# Reading a nanobody interface with a LytTR family regulator

The target is a LytTR family transcriptional regulator from Sphingobacteriaceae, possibly a single domain of it: MQQLILNSKHVLVFEPSGSKIRIVVLEEGIESVCRKETLKNLKRFLTSKETKIFKGRLQLHKVNDAVEIIVKDKPIAIISTASLEKILNNLQ

The starting binder is a nanobody, numbered sequentially along its chain: QVQLQESGGGLVQAGGSLRLSCAASGNVSSISSMGWYRQAPGKEREFVAGIYRGLTLYADSVKGRFTISRDNAKNTVYLQMNSLKPEDTAVYYCAAYSSSSRELYWGQGTQVTVSS

A model of the two together, with the target as the first chain:
């Protein structure tokens, strides 16, 4: 399990779930949203031309060298693409 | 359907300790996270502590004094409250989030009263 503190209220969690990664946003220690995706597709998103991944309650939007985290249609944090790439490399 | 039952509240002197318990029943396999909230009279309900897979988070006002823990075999979450202050006086509510239903379930609450 890998985690990134986003702000005073939010934590981003990446955990193995079978053949996929379960991506969870915690709000004050309680799960708010989650999404399952393969590690391969997550890594591909970082290097691809696509600016958005996921459609729904959790979305990731690339903006320059950063990834904006969208929860229930609200941007809650921005993290660097390098920080996200480091986390994904640690999940192997 | 998830049902939550709090216990362990009561009256305690300032500086004392209490341990709250919250037992979950019903569709407990769907619960991904549990936590504690509190509400003092005339105030909004506020976050106290949460737990997800052993990852814990606390409100600033309780850090270092309160400890949340979870017994998965018993589907029970605990709140150990030490160094209690009069401002900790509130009704304490257990909450559980179900990943499958995407709903937050609440207990009935347990009163904690801290006298000076």
């Amino acid at each position: 399990m890998q985690q990134l503190i986003l702000n005073s209220k939010h934590v981003l969690v990446f955990e193995p779930s079978g053949s996929k990664i379960r991506i969870v946003v915690l709000e004050e220690g309680i799960e708010s949203v989650c999404r399952k995706e393969t590690l391969k597709n997550l890594k591909r998103f970082l290097t691809s031309k696509e600016t958005k991944i996921f459609k729904g309650r959790l979305q990731l939007h690339k903006v320059n060298d950063a990834v904006e985290i969208i929860v229930k249609d609200k941007p809650i944090a921005i993290i660097s693409t390098a920080s996200l790439e480091k986390i994904l490399n640690n999940l192997q | 359907q998830v049902q939550l039952q709090e216990s362990g509240g009561g009256l305690v002197q300032a500086g004392g300790s209490l341990r709250l318990s919250c037992a979950a029943s019903g569709n407990v396999s769907s619960i991904s996270s549990m936590g504690w909230y509190r509400q003092a009279p005339g105030k909004e309900r506020e976050f106290v502590a949460g737990i997800y897979r052993g990852l814990t988070l606390y409100a600033d006002s309780v850090k270092g004094r309160f400890t949340i823990s979870r017994d998965n075999a018993k589907n029970t979450v605990y709140l150990q409250m030490n160094s209690l202050k009069p401002e900790d006086t509130a009704v304490y509510y257990c909450a559980a989030y179900s990943s499958s239903s995407r709903e937050l379930y609440w207990g009935q609450g347990t009163q904690v009263t801290v006298s000076s």

All structures here are computed, and every verdict of tighter, weaker or unchanged binding is a prediction rather than a measurement.

## CDR2 and CDR3 at the target's strands

What happens when the binder takes the swaps Y52W and Y97K together? The variant scores far below the reference, meaning the best design so far, which for now is the starting one. In the reference, Y52 of CDR2 lies against the target's E15, V24 and L26 and hydrogen-bonds to its E15 and R22, while Y97 of CDR3 rests on the target's I30 and E31. The variant cannot be placed reliably on the target. Tryptophan is bulkier and lacks tyrosine's hydroxyl, and lysine replaces a flat ring with a flexible, charged chain, so either could be responsible. Neither is kept.

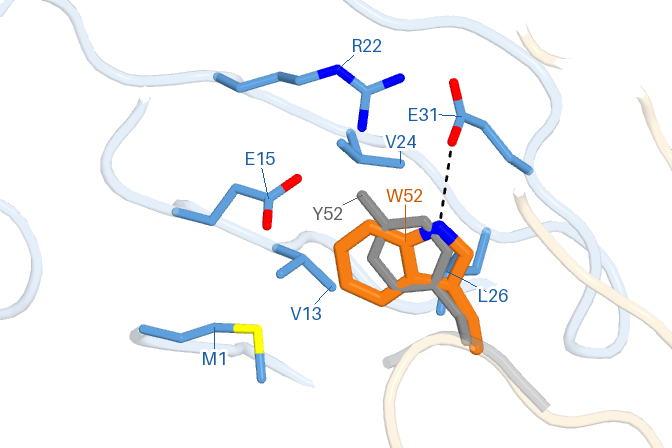
Binder swap Y52W near the target's E15, R22, V24 and L26, with the old side chain in gray, the new one in orange and target residues in blue. In every panel, a dashed line is a polar contact in that particular model; the text follows the consensus of the predictions, so the two can differ.

How does G50Q, also in the binder's CDR2, fare? It is predicted to bind far more weakly than the reference. G50 only grazes the target's E28, G29 and I30, and with glutamine there, no trustworthy binding mode emerges. Glycine has no side chain, so the likely explanation is that the target passes too close to leave room for glutamine.

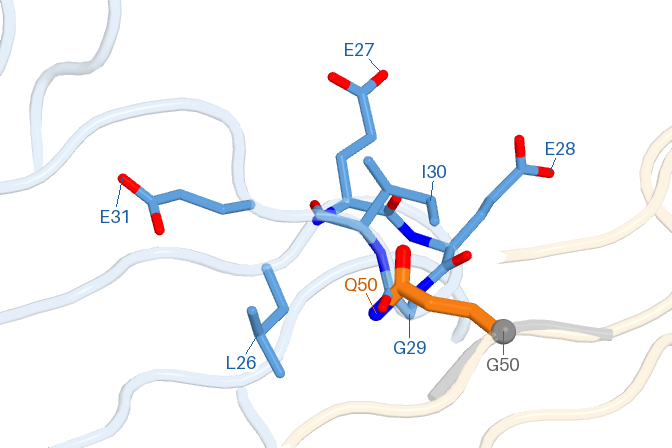
Binder swap G50Q, laid onto the earlier design's pose, beside the target's E28, G29 and I30.

What does L55N do to the binder? This CDR2 swap is predicted to weaken binding greatly. L55 sits against the target's Q3 and L26, whereas the asparagine variant has no dependable position on the target. Asparagine is roughly leucine's size but polar, which suggests that this spot on the strands favors a hydrocarbon surface.

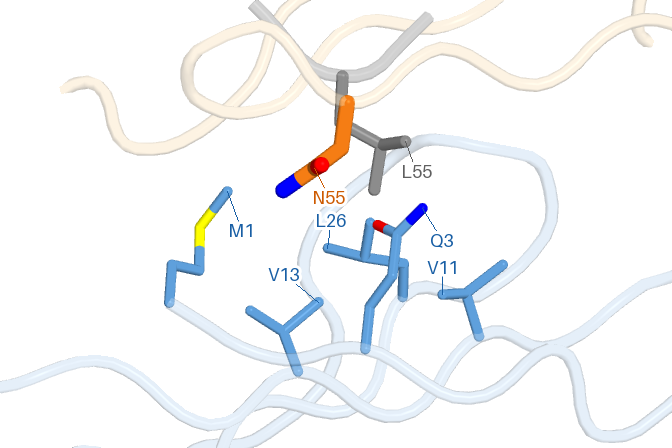
Binder swap L55N among the target's Q3, V11, V13 and L26.

Where does the binder land with Y97L alone? Far below the reference. The ring of Y97 covers the target's I30 and part of E31, and with leucine the modelled complex becomes uncertain. Since leucine is still hydrophobic, that property alone seems insufficient, and tyrosine's reach or flat face may be what counts. Y97 stays.

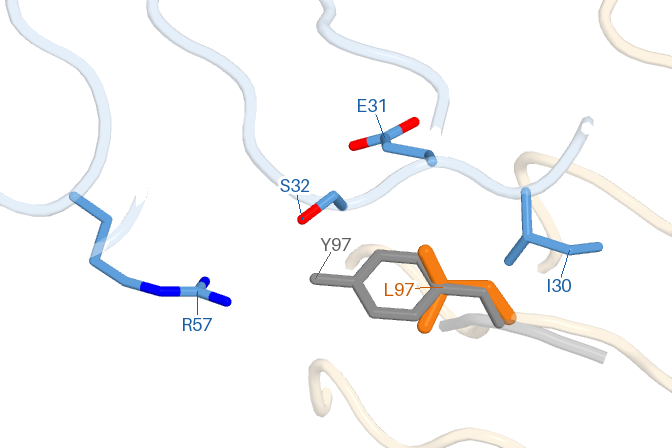
Binder swap Y97L next to the target's I30, E31, S32 and R57.

## CDR1 and the target's G29 to E31 stretch

What comes of pairing V28T with S33N in the binder's CDR1? The pair is predicted to strengthen binding, and it becomes the new reference. Position 28 makes no lasting contact with the target as either valine or threonine. S33 leans on the target's I30 and hydrogen-bonds to the backbone of E31; N33 does the same and also bonds to the backbone of G29. An amide can both donate and accept hydrogen bonds, which suits an exposed stretch of backbone.

The surroundings shift too. The binder's framework residue Y37 gains a hydrogen bond to the backbone of the target's E28, and the binder's F47 and R53 meet the target's G29 and M1, respectively. Meanwhile the binder's L55 leaves the target's L26, and its L57 leaves G29. N33 is the more visible candidate for the gain, but this step does not separate the two swaps.

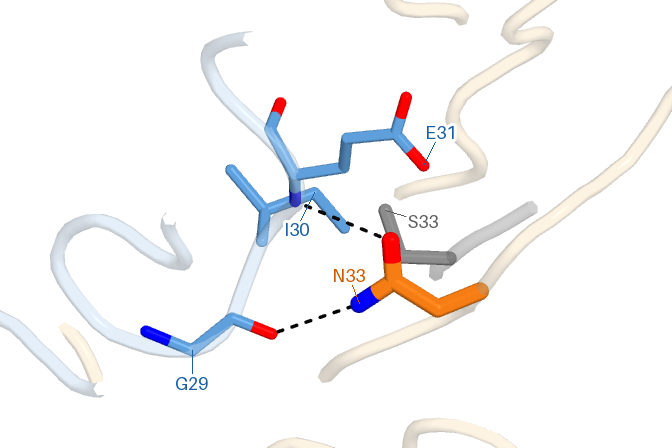
Binder swap S33N alongside the target's G29, I30 and E31.

How does the neighboring binder swap M34N compare? It scores above the reference and is carried forward. M34 brushes the target's I30, and N34 brushes both G29 and I30, while the binder's R53 loses its contact with the target's M1. These faint contacts do not explain the gain. An effect on how CDR1 sits is possible, but that is conjecture.

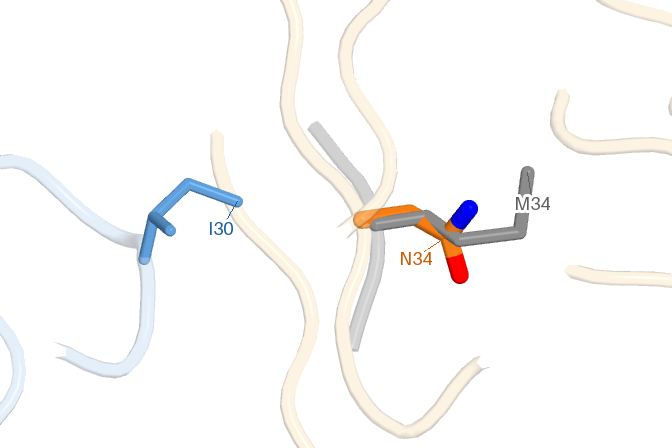
Binder swap M34N near the target's I30.

## The target's N-terminal end and its R57 loop

What follows when the binder's leucine is shortened by L55V? Binding is predicted to be much weaker. In the current reference, L55 rests against the target's Q3, and the valine variant finds no convincing placement. Valine is hydrophobic but shorter, and it branches right beside the backbone. Together with L55N, this suggests that the position needs leucine's shape as well as its nonpolar character.

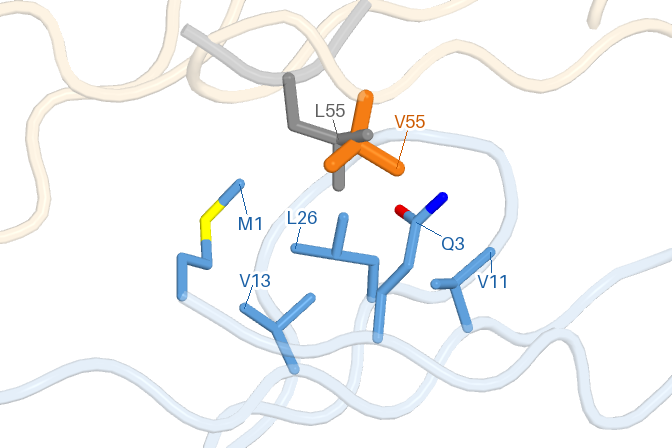
Binder swap L55V facing the target's Q3, V11, V13 and L26.

What is the effect of R102K in the binder's CDR3? Predicted binding is essentially unchanged, so the reference keeps its arginine. The binder's R102 lies against the target's R57, which brings two positive charges close together. K102 has no consistent contact with the target, and the binder's R53 regains the target's M1. Lost packing and relieved repulsion may cancel, or the arginine contact may simply matter little.

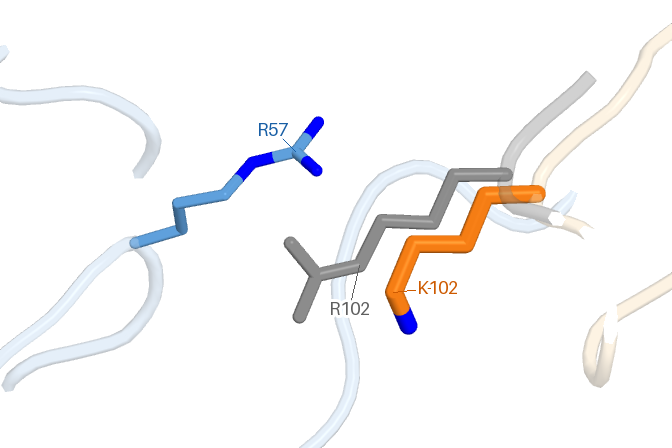
Binder swap R102K near the target's R57.

How does the binder respond to Y52F combined with L55N? It scores far below the reference. By now Y52 touches the target's M1, V13, E15, V24 and L26 and still hydrogen-bonds to E15 and R22, while the binder's L55 meets the target's Q3. The double variant yields no reliable complex. Phenylalanine lacks the hydroxyl for those bonds, but L55N alone already causes a large drop in an earlier design, so this step cannot tell us what the hydroxyl is worth.

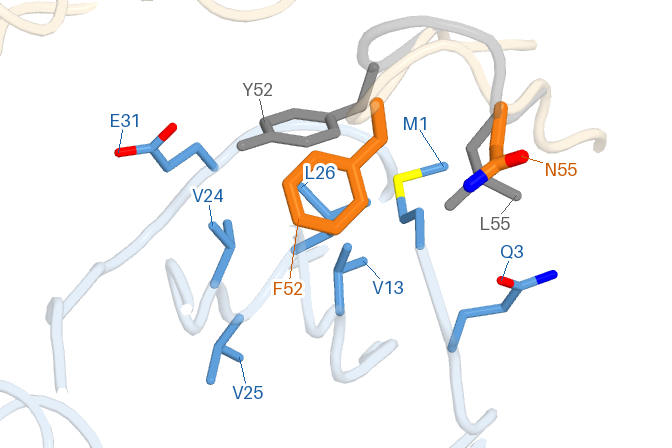
Binder swaps Y52F and L55N, laid onto the earlier design's pose, near the target's M1, Q3, V13, V24 and L26.

What does G54T bring to the binder's CDR2? The variant is predicted to bind more tightly and takes over as the reference. G54 has no regular contact with the target, whereas T54 lightly touches its M1, and the binder's neighboring R53 settles against M1 again. Threonine may add a little surface here or restrict a flexible loop. The R53 contact is unlikely to be the whole story, since it also appears with R102K and brings no gain there.

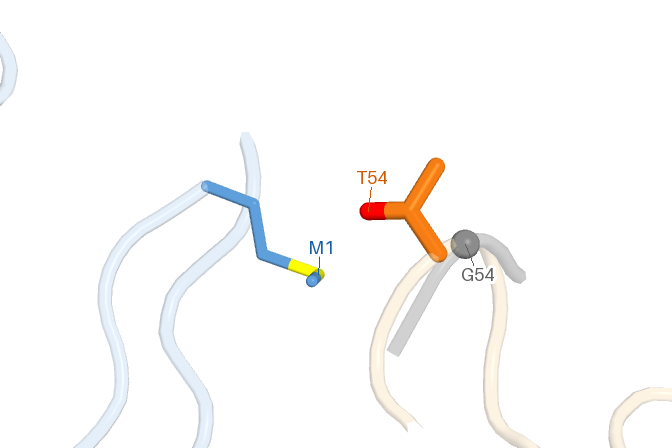
Binder swap G54T beside the target's M1.

## Small side chains in CDR1 and CDR3

How much does the binder's S32V change things? The variant scores about level with the reference and is not adopted. The binder's S32 hydrogen-bonds to the target's E31, which valine cannot do, and V32 makes no persistent contact. The binder's R53 also moves away from the target's M1 and from the like-charged R22, and the binder's S99 loses a hydrogen bond to R22. The serine's bond appears dispensable, perhaps because water can replace it or because reduced repulsion offsets the losses.

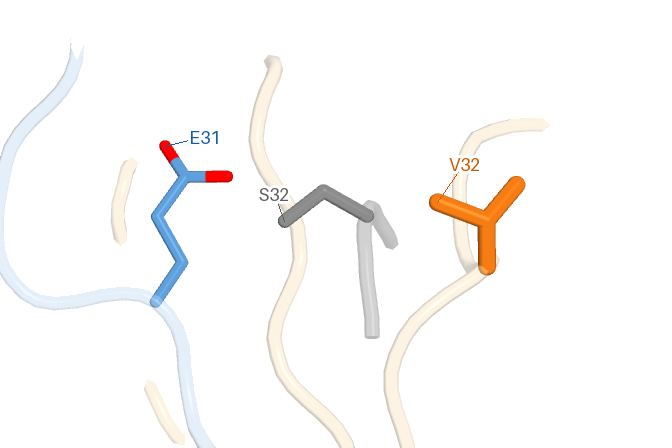
Binder swap S32V next to the target's E31.

And what about S29F, a few residues earlier in the binder's CDR1? It makes no appreciable difference to predicted binding, and the serine remains. Neither S29 nor F29 holds a contact with the target. A large hydrophobic side chain presumably has little to offer when there is no target surface beside it to cover.

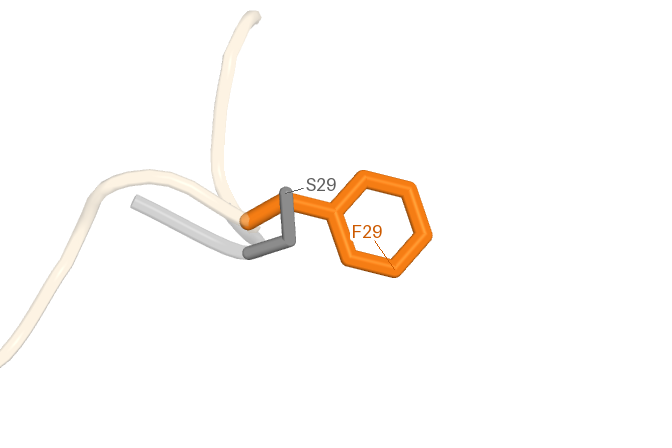
Binder swap S29F, with no target residue close enough to be drawn.

What happens when S98D puts a negative charge into the binder's CDR3? The result is on a par with the reference, which stays in place. Position 98 does not engage the target before or after the swap. Its neighbor S99 loses its hydrogen bonds to the target's R22 and E31, so those bonds seem to contribute little overall.

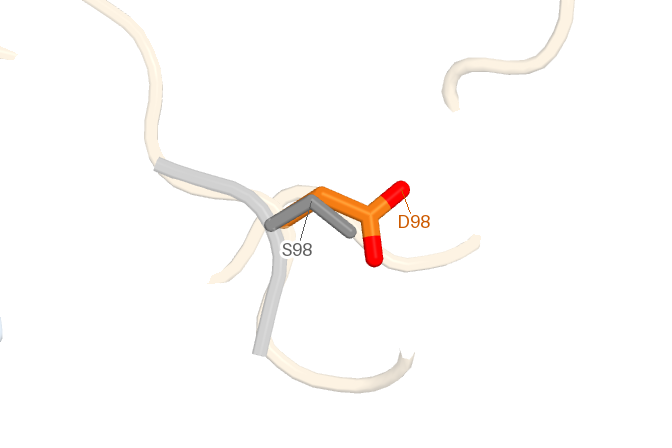
Binder swap S98D, for which no target residue lies near enough to be shown.

## Across the three CDRs

How do I51N and L55F perform together in the binder's CDR2? They are predicted to weaken binding, and both are dropped. I51 skims the target's G29, and N51 no longer holds that contact. F55 covers more than leucine does, reaching the target's V11 and L26 as well as Q3. However, the binder's L57 loses the target's V11, its S32 loses the bond to the target's E31, and its R102 parts from the target's R57. The larger ring may displace its neighbors, or asparagine may remove hydrophobic support from the loop; the pair cannot distinguish these explanations.

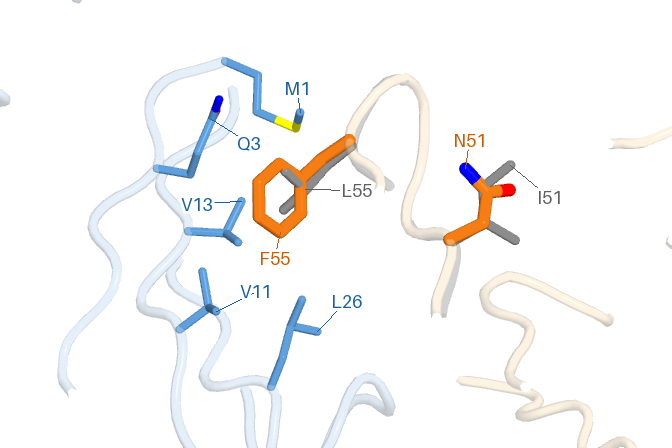
Binder swaps L55F and I51N near the target's Q3, V11, V13 and L26.

What does Y52E do as the binder's only swap? It puts the design far below the reference. The ring of Y52 spans the target's M1, V13, V24 and L26, with the residue also touching E15 and hydrogen-bonding to E15 and R22. With glutamate, the prediction no longer settles on a credible complex. Although glutamate could in principle pair with the target's R22, it would also bring a negative charge close to E15 and leave the hydrophobic patch poorly covered. This step isolates position 52 and supports a central role for its tyrosine.

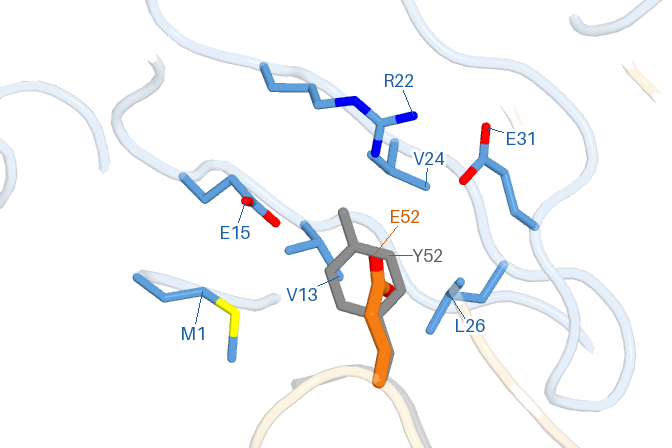
Binder swap Y52E, laid onto the earlier design's pose, among the target's V13, E15, R22, V24 and L26.

How is the binder affected by N33H in CDR1? Predicted binding weakens sharply. N33 hydrogen-bonds to the backbone of the target's G29 and E31 while lying against I30, and the histidine variant cannot be positioned with confidence. Histidine can form hydrogen bonds too, but its ring is larger and more rigid. Since both serine and asparagine fit, the site probably wants a compact polar side chain.

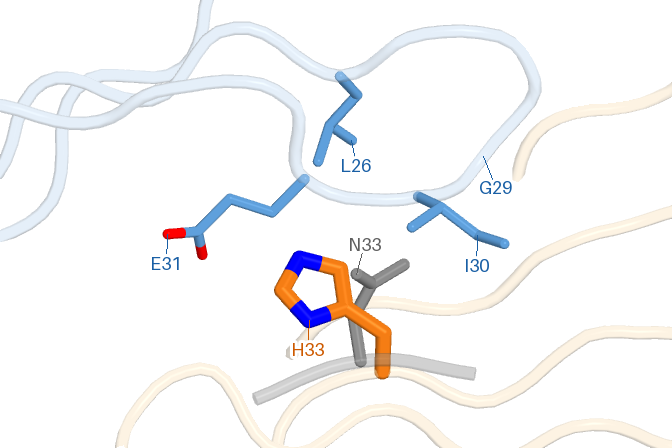
Binder swap N33H by the target's L26, G29, I30 and E31.

Where does L104Y, in the binder's CDR3, leave the design? It scores much the same as the reference, so leucine is retained. L104 makes only glancing contact with the target's I30, whereas Y104 sits firmly against it and hydrogen-bonds to the backbone of E31. At the same time, the binder's Y37 loses its own contact with the target's I30. The new tyrosine may just be taking over surface that the binder already covers.

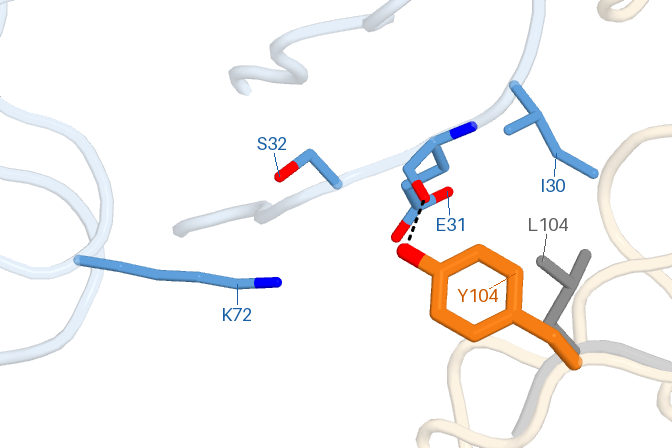
Binder swap L104Y near the target's I30, E31, S32 and K72.

What results from combining the binder swaps S32D and Y52K? The pair is predicted to bind much more weakly, and neither is kept. In the reference, the binder's S32 bonds to the target's E31, and its Y52 bridges the hydrophobic patch and the target's E15 and R22. The variant has no well-defined binding mode. Aspartate would face the like-charged E31, while lysine would give up the ring and approach the positive R22. Either could hurt, although Y52E shows that replacing the tyrosine alone can cause a drop this large.

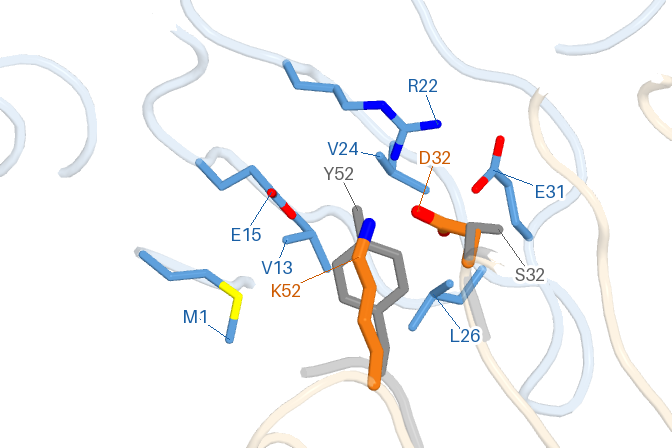
Binder swaps Y52K and S32D, laid onto the earlier design's pose, near the target's E15, R22, V24, L26 and E31.

How does L55V fare in a binder that now carries T54? It again scores far below the reference. This time the complex does hold a defined arrangement: V55 touches the target's Q3, as leucine does, but the binder's Y52 loses the target's M1. That modest change does not account well for so large a drop. Still, both tests of valine point to a preference for leucine's length and shape.

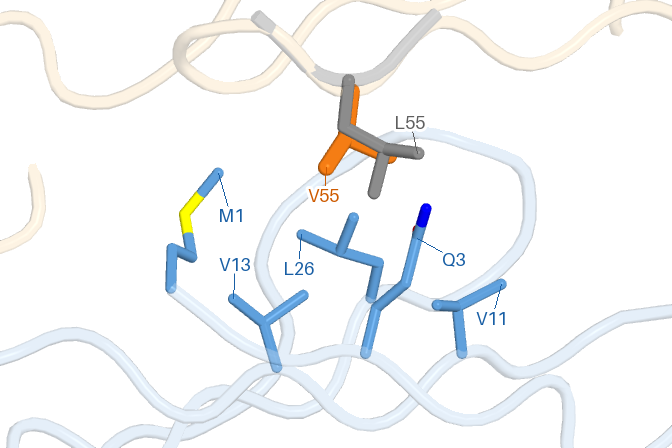
Binder swap L55V close to the target's M1, Q3, V11 and L26.

## The whole interface

The best design overall carries V28T, S33N, M34N and G54T. It is predicted to bind far more tightly than the starting nanobody, and its interface is modelled with confidence.

Its sequence is: QVQLQESGGGLVQAGGSLRLSCAASGNTSSISNNGWYRQAPGKEREFVAGIYRTLTLYADSVKGRFTISRDNAKNTVYLQMNSLKPEDTAVYYCAAYSSSSRELYWGQGTQVTVSS

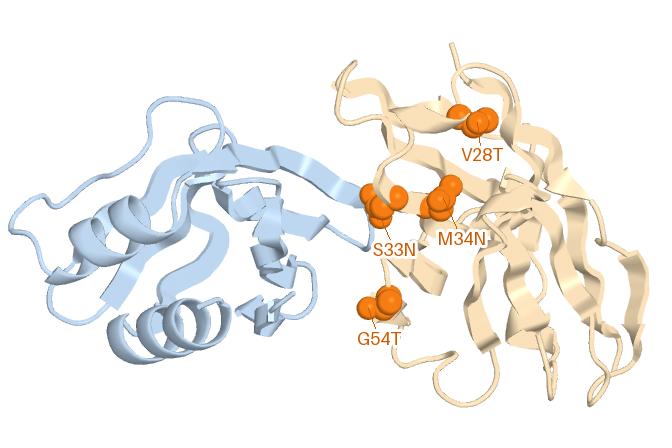
The whole final complex, with the target in pale blue, the binder in pale orange and the side chains that differ from the start as orange spheres.

## What this target wants from a binder

On the target's strands, the predictions favor a tyrosine at binder position 52, covering V13, V24 and L26 while bonding to E15 and R22. They favor leucine at position 55, against the target's Q3, and a small threonine over glycine at position 54, near the target's M1. The binder's R53 forms a salt bridge with the target's E15 and its L57 touches the target's V11, though neither is tested by a swap.

Along the target's E28 to E31 stretch, the predictions favor close approach and backbone hydrogen bonds. That means glycine at binder position 50, tyrosine at 97, asparagine at 34 and a compact polar residue at 33, where asparagine does best in the company of T28. The binder's framework residues Y37 and F47 complete this side. Binder positions 29, 32, 98, 102 and 104 each tolerate the single swap tried, with no predicted gain.

The predictions argue against a long side chain at binder position 50, a charged residue at 52, a polar or shortened one at 55, a histidine ring at 33 and giving up the aromatic ring at 97.